Interviewer: The target is an Arm DNA-binding domain-containing protein from Flagellimonas sp.

Target sequence: MRIRSTFSISFWISTARRNEGTAKIYARITVDSQRANMSLKYTIPIEIWDRKGAKVLGRTKEAQEINTYLMEVETELFQCYRELRSRRSHITPQMVKAHYFGEDINEFTLKNLFEYHNTHNAYSLYKTTQG

Starting minibinder: MKIKALVTVEDEEGQIGLEVDDPENAEKEVREFMEEQGVDTNSEEFKELIEFIENAFASEDIILSKKLPFPNGVFELSGKEFFVEIDKEQ

The two are predicted to dock like this:
């Protein structure tokens, strides 16, 4: 049994269609063994991405701006996690993502989920797993 | 508003993935991506993964209109773990 929860952020890019040559940057939020991804605002040439370093290569002003933005995103996501942790004993990466966008889960959303589950619909056909 | 599917896997150099936003090309794009990862796409596991994505696109209106949680799934193919997530299109 875990004594405390874990939280981490990593960045990755889509392997876009080869003919396009660019890829959108994503953040992966991991809480314990669960994960969620969120798209970020930059699309970059694939060849300038350092997959192991999770950052843009080079010392240009543009590369530095992107890498600074990534650090800022990580800091803000960590703050979202801390805020949620102060009020909840159970945190999911989806909660962190929602909080980051100002879209926190509320009573109406929980009611809609229960009504959906109880009425049997297309949603129950998915294979869903939380990480 | 529309949905997209994200198909991701991790290797020694970190996470890589594919964004799928066109259901008509989804199977072709995912097959090409997975074959680049050395996966045998002639398997029931591949069919199940594709059905998951296709069902999500077929349910787009319900998911968005009823504000349901976006589905996700973990699929193991050729010894690799793929994470498939449905999300909002920007």
């Amino acid at each position: 049994m875990r004594i405390r929860s874990t939280f981490s952020i990593s960045f990755w890019i889509s392997t876009a269609r080869r003919n396009e040559g660019t890829a959108k940057i994503y953040a992966r939020i991991t809480v314990d063994s669960q994960r969620a991804n969120m798209s970020l605002k930059y699309t970059i040439p694939i060849e300038i991405w350092d997959r192991k370093g999770a950052k843009v290569l080079g010392r240009t002003k543009e590369a530095q701006e992107i890498n600074t933005y990534l650090m800022e995103v990580e800091t803000e996501l960590f703050q979202c996690y801390r805020e949620l942790r102060s009020r909840r004993s159970h945190i999911t990466p989806q909660m962190v993502k929602a909080h980051y966008f100002g879209e926190d889960i509320n009573e109406f959303t929980l009611k809609n989920l229960f009504e959906y589950h109880n009425t049997h619909n297309a949603y129950s056909l998915y294979k869903t797993t939380q990480g | 508003m529309k949905i997209k599917a994200l198909v991701t896997v991790e290797d020694e150099e970190g996470q890589i993935g594919l964004e799928v936003d066109d259901p008509e090309n989804a199977e072709k794009e995912v097959r090409e991506f997975m074959e680049e990862q050395g996966v045998d796409t002639n398997s029931e596991e591949f069919k199940e993964l594709i059905e998951f994505i296709e069902n999500a696109f077929a349910s787009e209106d319900i998911i968005l209109s009823k504000k349901l949680p976006f589905p996700n799934g973990v699929f193991e193919l050729s010894g690799k773990e793929f994470f498939v997530e449905i999300d909002k299109e920007q």

Designer: The structures and binding effects here are all model predictions, so experiments might show something different.

Interviewer: What happens with I16F, in the binder's second strand?

Designer: The calculation has no real preference. Isoleucine rests against the target's T15, while phenylalanine only grazes W12, T15 and R51, so the larger ring finds no snug site. The binder's E36 also loses its salt bridge to the target's R18. We keep the starting design as the current lead.

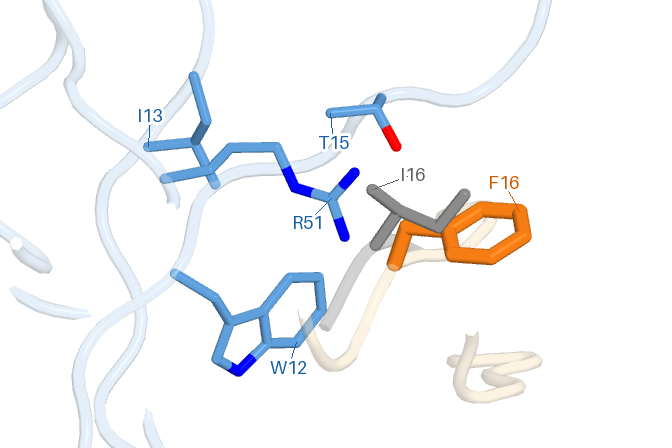
I16F beside the target's W12, I13, T15 and R51, with the old side chain in gray, the new one in orange and target residues in blue. In every panel, a dashed line is a polar contact in that particular model; the text counts only contacts that most of the models share.

Interviewer: And F33Q, in the first helix?

Designer: Expected binding is about the same, so the lead stays. The binder shifts, but both the aromatic ring and the polar amide make only glancing contact with the target's T15. This side chain probably contributes little to the interface.

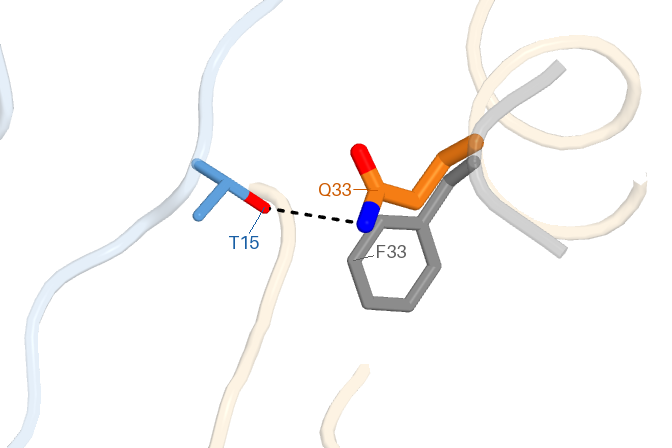
F33Q near the target's T15.

Interviewer: What about reversing a charge in the second strand, with E19K?

Designer: That variant is expected to be a weaker binder, and we drop it. Glutamate forms a salt bridge with the target's K24 and a hydrogen bond with Y26. Lysine makes neither, and as the binder moves, its K4 also loses a hydrogen bond to that tyrosine. A positive charge is plausibly unwelcome so near the target's K24.

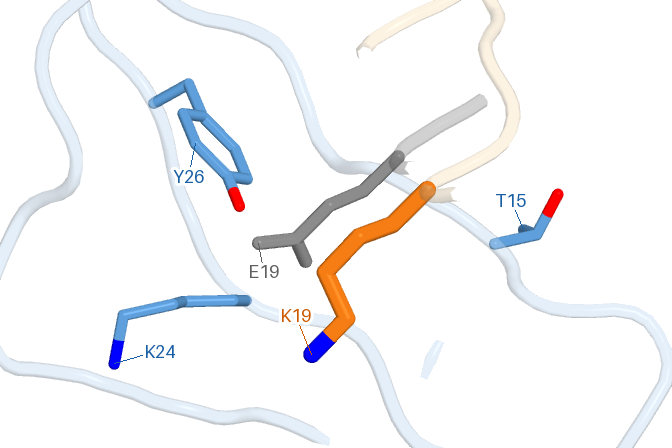
E19K with the target's T15, K24 and Y26.

Interviewer: Suppose the same position becomes neutral, with E19M?

Designer: It comes out level with the current lead, so glutamate stays. Methionine gives up the bonds to the target's K24 and Y26, but its backbone hydrogen-bonds to S14. In the shifted pose, the binder's E29 and E36 pair with the target's R18 and R17, respectively. These new contacts may offset the losses, and the bridge to K24 appears dispensable.

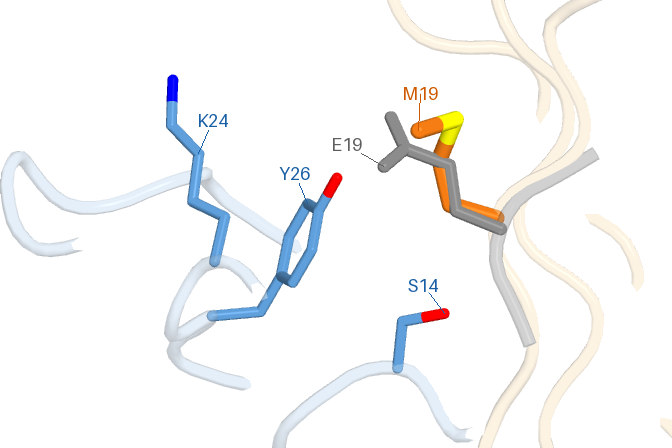
E19M with the target's S14, K24 and Y26.

Interviewer: How does E85Y, in the fourth strand, fare?

Designer: The calculation strongly disfavors it, and it is discarded. Glutamate lies against the target's A36 and N37, hydrogen-bonding to both the backbone and side chain of N37. With tyrosine, the binder cannot be placed reliably at all. My inference is that a bulky ring cannot reproduce the carboxylate's close polar fit.

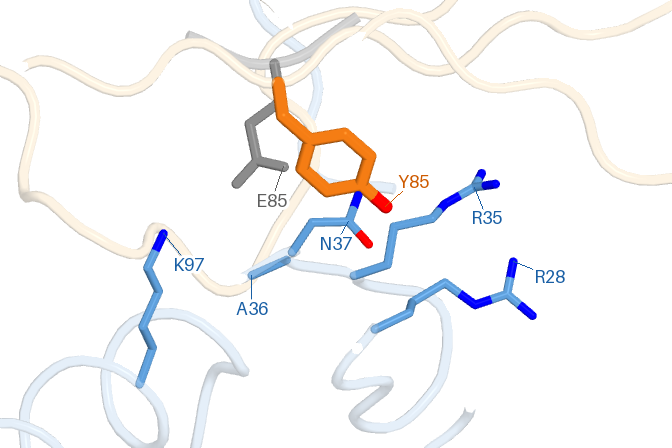
E85Y overlaid on the earlier design's pose, with the target's R28, R35, A36, N37 and K97.

Interviewer: What comes of two loop mutations together, E13P and P69M?

Designer: The pair is expected to give a much weaker binder, so neither is kept. In the current lead, E13 forms a salt bridge with the target's R51, and P69 leans on its L113. The variant has no dependable binding position. Adding one proline and removing another could reshape either loop, and we cannot tell which mutation is responsible.

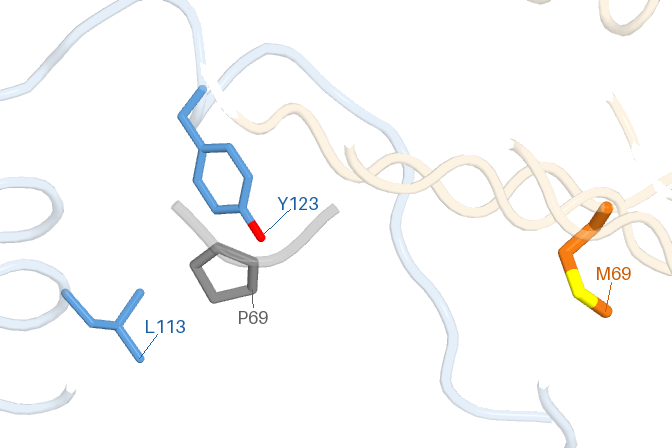
P69M overlaid on the earlier design's pose, with the target's L113 and Y123.

Interviewer: Take E51Y, in the binder's second helix.

Designer: This one is favored by the calculation and becomes the current lead. Glutamate has no consistent partner, whereas tyrosine settles against the target's Y126. Contact between aromatic rings can bury surface that a charged side chain leaves exposed. The binder also shifts, moving its P69 from the target's L113 to Y116, so the benefit may extend beyond the new ring.

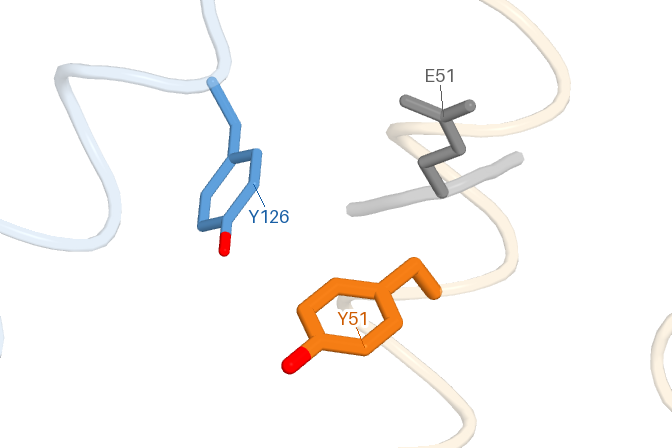
E51Y with the target's Y126.

Interviewer: With that in place, what does F83Y do in the fourth strand?

Designer: We expect a weaker binder, so phenylalanine stays. Either ring lies against the target's R35. With tyrosine, though, the binder's nearby E85 stops packing against the target's A36 and N37, and its E13 loses the bridge to R51. The added hydroxyl may disturb the local fit more than the contacts gained elsewhere can make up for.

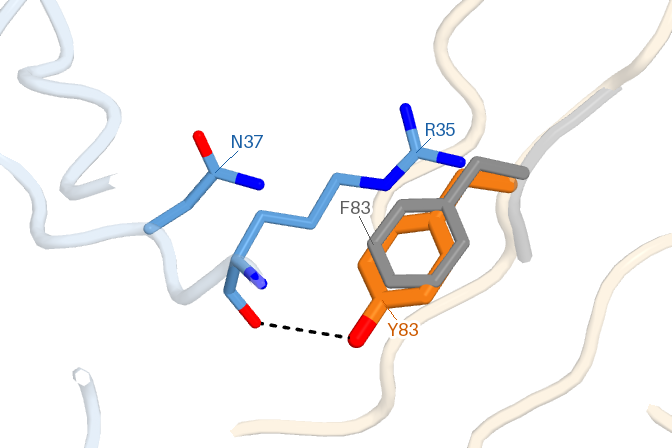
F83Y with the target's R35 and N37.

Interviewer: And V74W, in the third strand?

Designer: The calculation rates it about even, and we leave it aside. Valine hardly reaches the target's R35, while tryptophan presses against it. However, that arginine swaps its salt bridge from the binder's E81 to E10. The large ring seems to rearrange the contacts without a net gain.

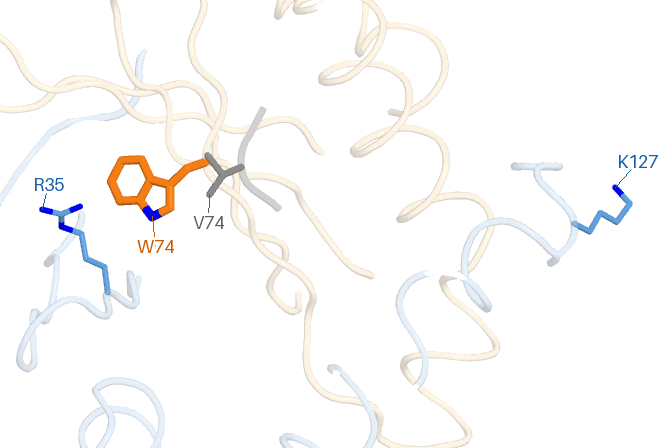
V74W with the target's R35 and K127.

Interviewer: Back in the second strand, how about Q15L?

Designer: A stronger binder is expected, and it takes over as the current lead. Glutamine sits against the target's W12 and R28 and hydrogen-bonds to R28. Leucine keeps the packing, and in the adjusted pose the binder's T8 supplies a hydrogen bond to that arginine. A nonpolar side chain probably suits the tryptophan ring and the arginine's hydrocarbon stem. The gain comes even though the binder's E10 and E13 lose their salt bridges to the target's R28 and R51.

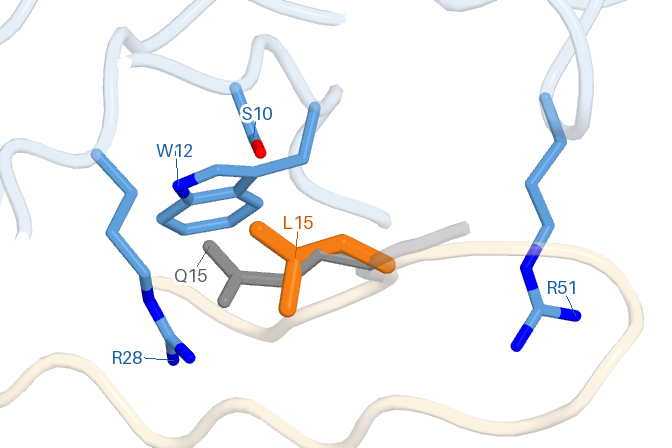
Q15L with the target's S10, W12, R28 and R51, the old binder overlaid on the new pose.

Interviewer: What if a side chain is shortened, as in E85D?

Designer: The calculation favors that, so aspartate joins the lead. It keeps the packing and hydrogen bonds with the target's N37, but no longer rests on A36. The binder shifts, and its E19 loses the bridge to the target's K24. The contacts offer no clear explanation, though a shorter, less flexible side chain may hold the same bonds at lower cost.

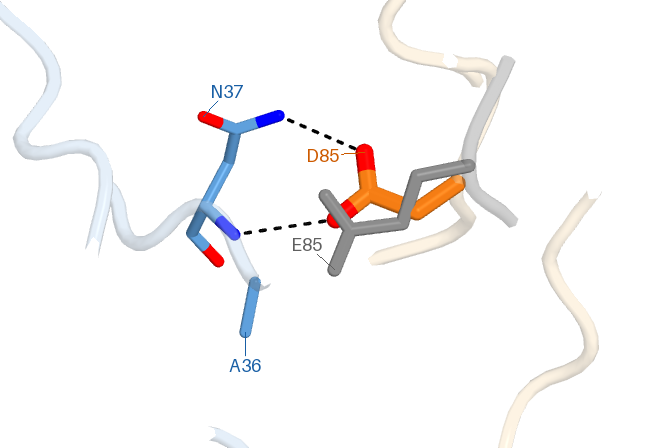
E85D with the target's A36 and N37.

Interviewer: What does G17A do in the second strand?

Designer: It is expected to be a far weaker binder, and glycine is retained. Glycine's backbone hydrogen-bonds to the backbone of the target's I13 and T15, much as neighboring strands pair in a sheet. Alanine contacts W12 and Y26 and bonds through its backbone to S14, but that pairing is lost. Even a methyl group seems enough to push the strand out of place.

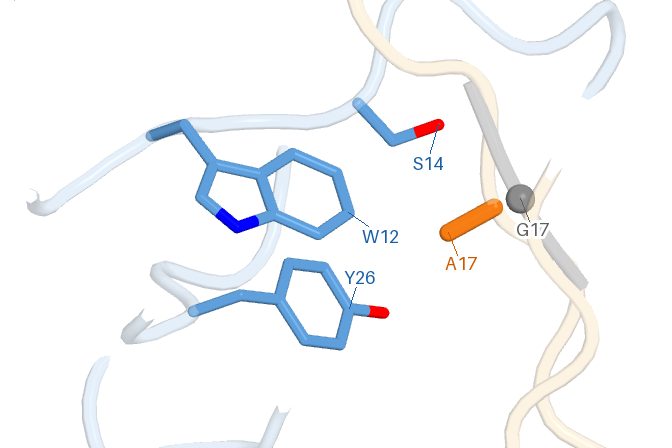
G17A with the target's W12, S14 and Y26, the old binder overlaid on the new pose.

Interviewer: And trimming position 85 further, with D85A?

Designer: That is heavily disfavored by the calculation, so aspartate remains. Alanine has no side-chain atoms that can hydrogen-bond to the target's N37, and no convincing complex emerges. Taken with the tyrosine and glutamate results, this suggests the site needs a carboxylate, preferably a compact one.

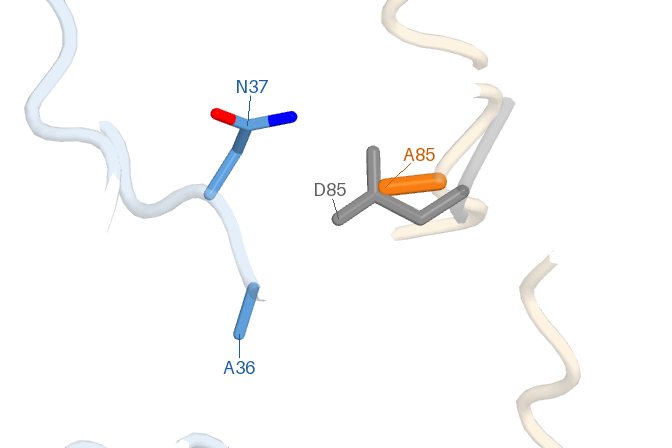
D85A overlaid on the earlier design's pose, with the target's A36 and N37.

Interviewer: How do E13A and V74T behave together?

Designer: They are expected to make a stronger binder, and both enter the current lead. Alanine preserves glutamate's packing on the target's R51 and its backbone bond to K52, and adds a hydrogen bond from its own backbone to R51. Threonine, like valine, only skims the target's R35. The visible change is at position 13, but neither mutation appears alone, so neither can take the credit.

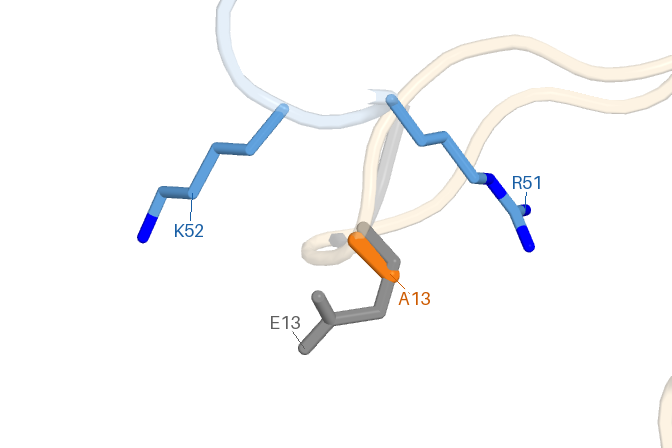
E13A with the target's R51 and K52.

Interviewer: What about E36R, in the first helix?

Designer: Expected binding is much weaker, and we set it aside. Glutamate pairs with the target's R18, whereas arginine loses that bridge and merely brushes T15. The binder moves, and its L18 and E19 lose contacts with the target's A16 and S14. Repulsion between the arginines is a likely cause.

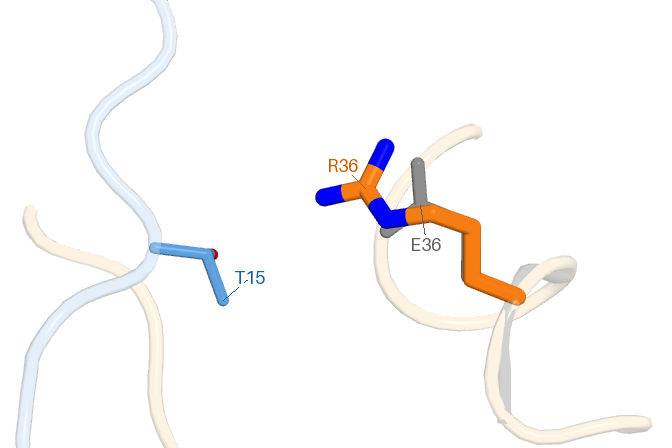
E36R with the target's T15, the old binder overlaid on the new pose.

Interviewer: And E36D at the same position?

Designer: The calculation finds little to choose between them, so the lead keeps glutamate. Aspartate still forms the salt bridge with the target's R18. Charge seems to matter more than length here.

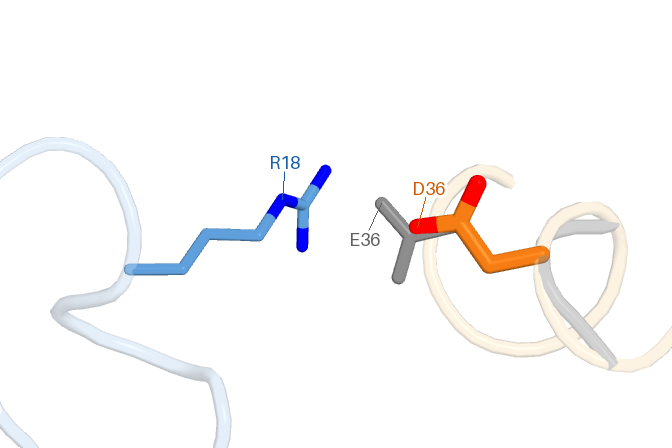
E36D with the target's R18, the old binder overlaid on the new pose.

Interviewer: Returning to position 19, what does E19L give?

Designer: It gives what is expected to be a much weaker binder, and it is not kept. In the current lead, glutamate lies against the target's Y26 and hydrogen-bonds to it, while its backbone bonds to S14. Leucine retains only faint contact there, and the binder shifts. Methionine is tolerated in the starting design, so lost charge alone is an incomplete explanation. Leucine's branched shape may fit poorly, or the position may have become more demanding as the pose changed.

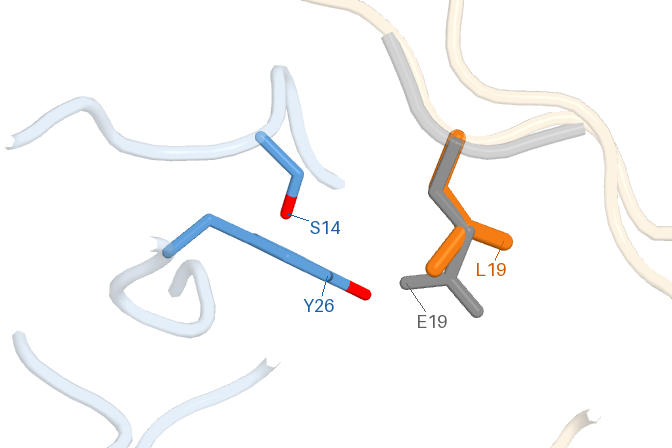
E19L with the target's S14 and Y26, the old binder overlaid on the new pose.

Interviewer: What happens when E19A is combined with F83Q?

Designer: The calculation disfavors the pair by a wide margin, and the lead is unchanged. Alanine removes the side chain that bonds to the target's Y26, and glutamine replaces the ring that covers R35. The resulting complex is too uncertain to interpret. Either loss could matter, and this variant cannot separate them.

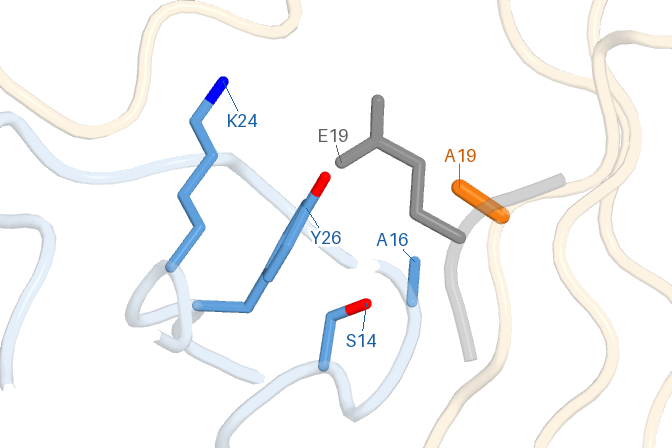
E19A overlaid on the earlier design's pose, with the target's S14, A16, K24 and Y26.

Interviewer: And G14D, in the loop before the second strand?

Designer: A far weaker binder is expected, so glycine stays. Its backbone hydrogen-bonds to the target's R51. Aspartate makes a salt bridge with that arginine instead, but the binder shifts and the neighboring A13 loses its hold on the target's R51 and K52. Glycine probably allows a loop shape that is worth more than the added charge pair.

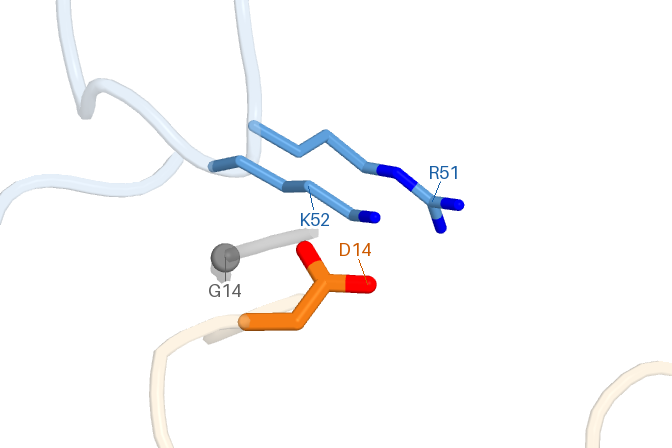
G14D with the target's R51 and K52.

Interviewer: Which design comes out best overall?

Designer: The one carrying E13A, Q15L, E51Y, V74T and E85D. It is expected to be a much stronger binder than the starting design, and its interface is predicted with confidence.

Final sequence: MKIKALVTVEDEAGLIGLEVDDPENAEKEVREFMEEQGVDTNSEEFKELIYFIENAFASEDIILSKKLPFPNGTFELSGKEFFVDIDKEQ

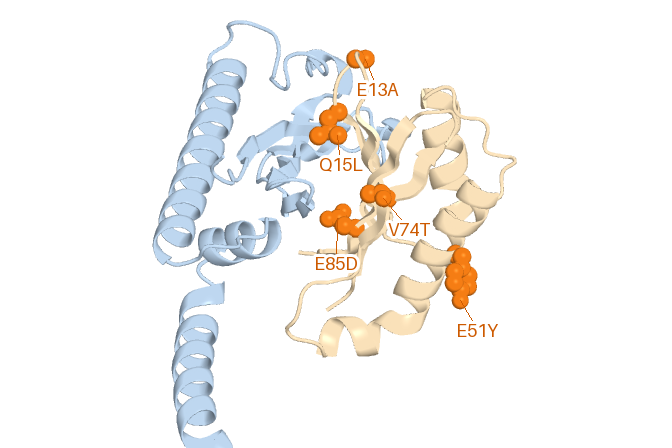
The whole final complex, with the target in pale blue, the binder in pale orange and side chains that differ from the start as orange spheres.

Interviewer: So what does this target want from a binder?

Designer: The predictions favor a close backbone fit, with glycine at binder position 17 pairing with the target's I13 and T15, and glycine at 14 beside its R51. They favor nonpolar leucine at 15 against the target's W12 and R28, phenylalanine at 83 over R35, and a short carboxylate at 85 for N37. Binder position 36 suits either acid opposite the target's R18, and glutamate is the safest choice at 19, beside Y26.

Alanine at binder position 13 and threonine at 74 are supported only as a pair. Tyrosine at 51 is favored when introduced, although its contact with the target's Y126 does not persist in the final complex.

The calculation argues against replacing either glycine, putting a positive charge at 19 or 36, using leucine at 19 or tyrosine at 83, and trading the acid at 85 for a ring or a methyl group. Although the target's surface is rich in positive charge, an added salt bridge is not expected to help if it costs the backbone its fit.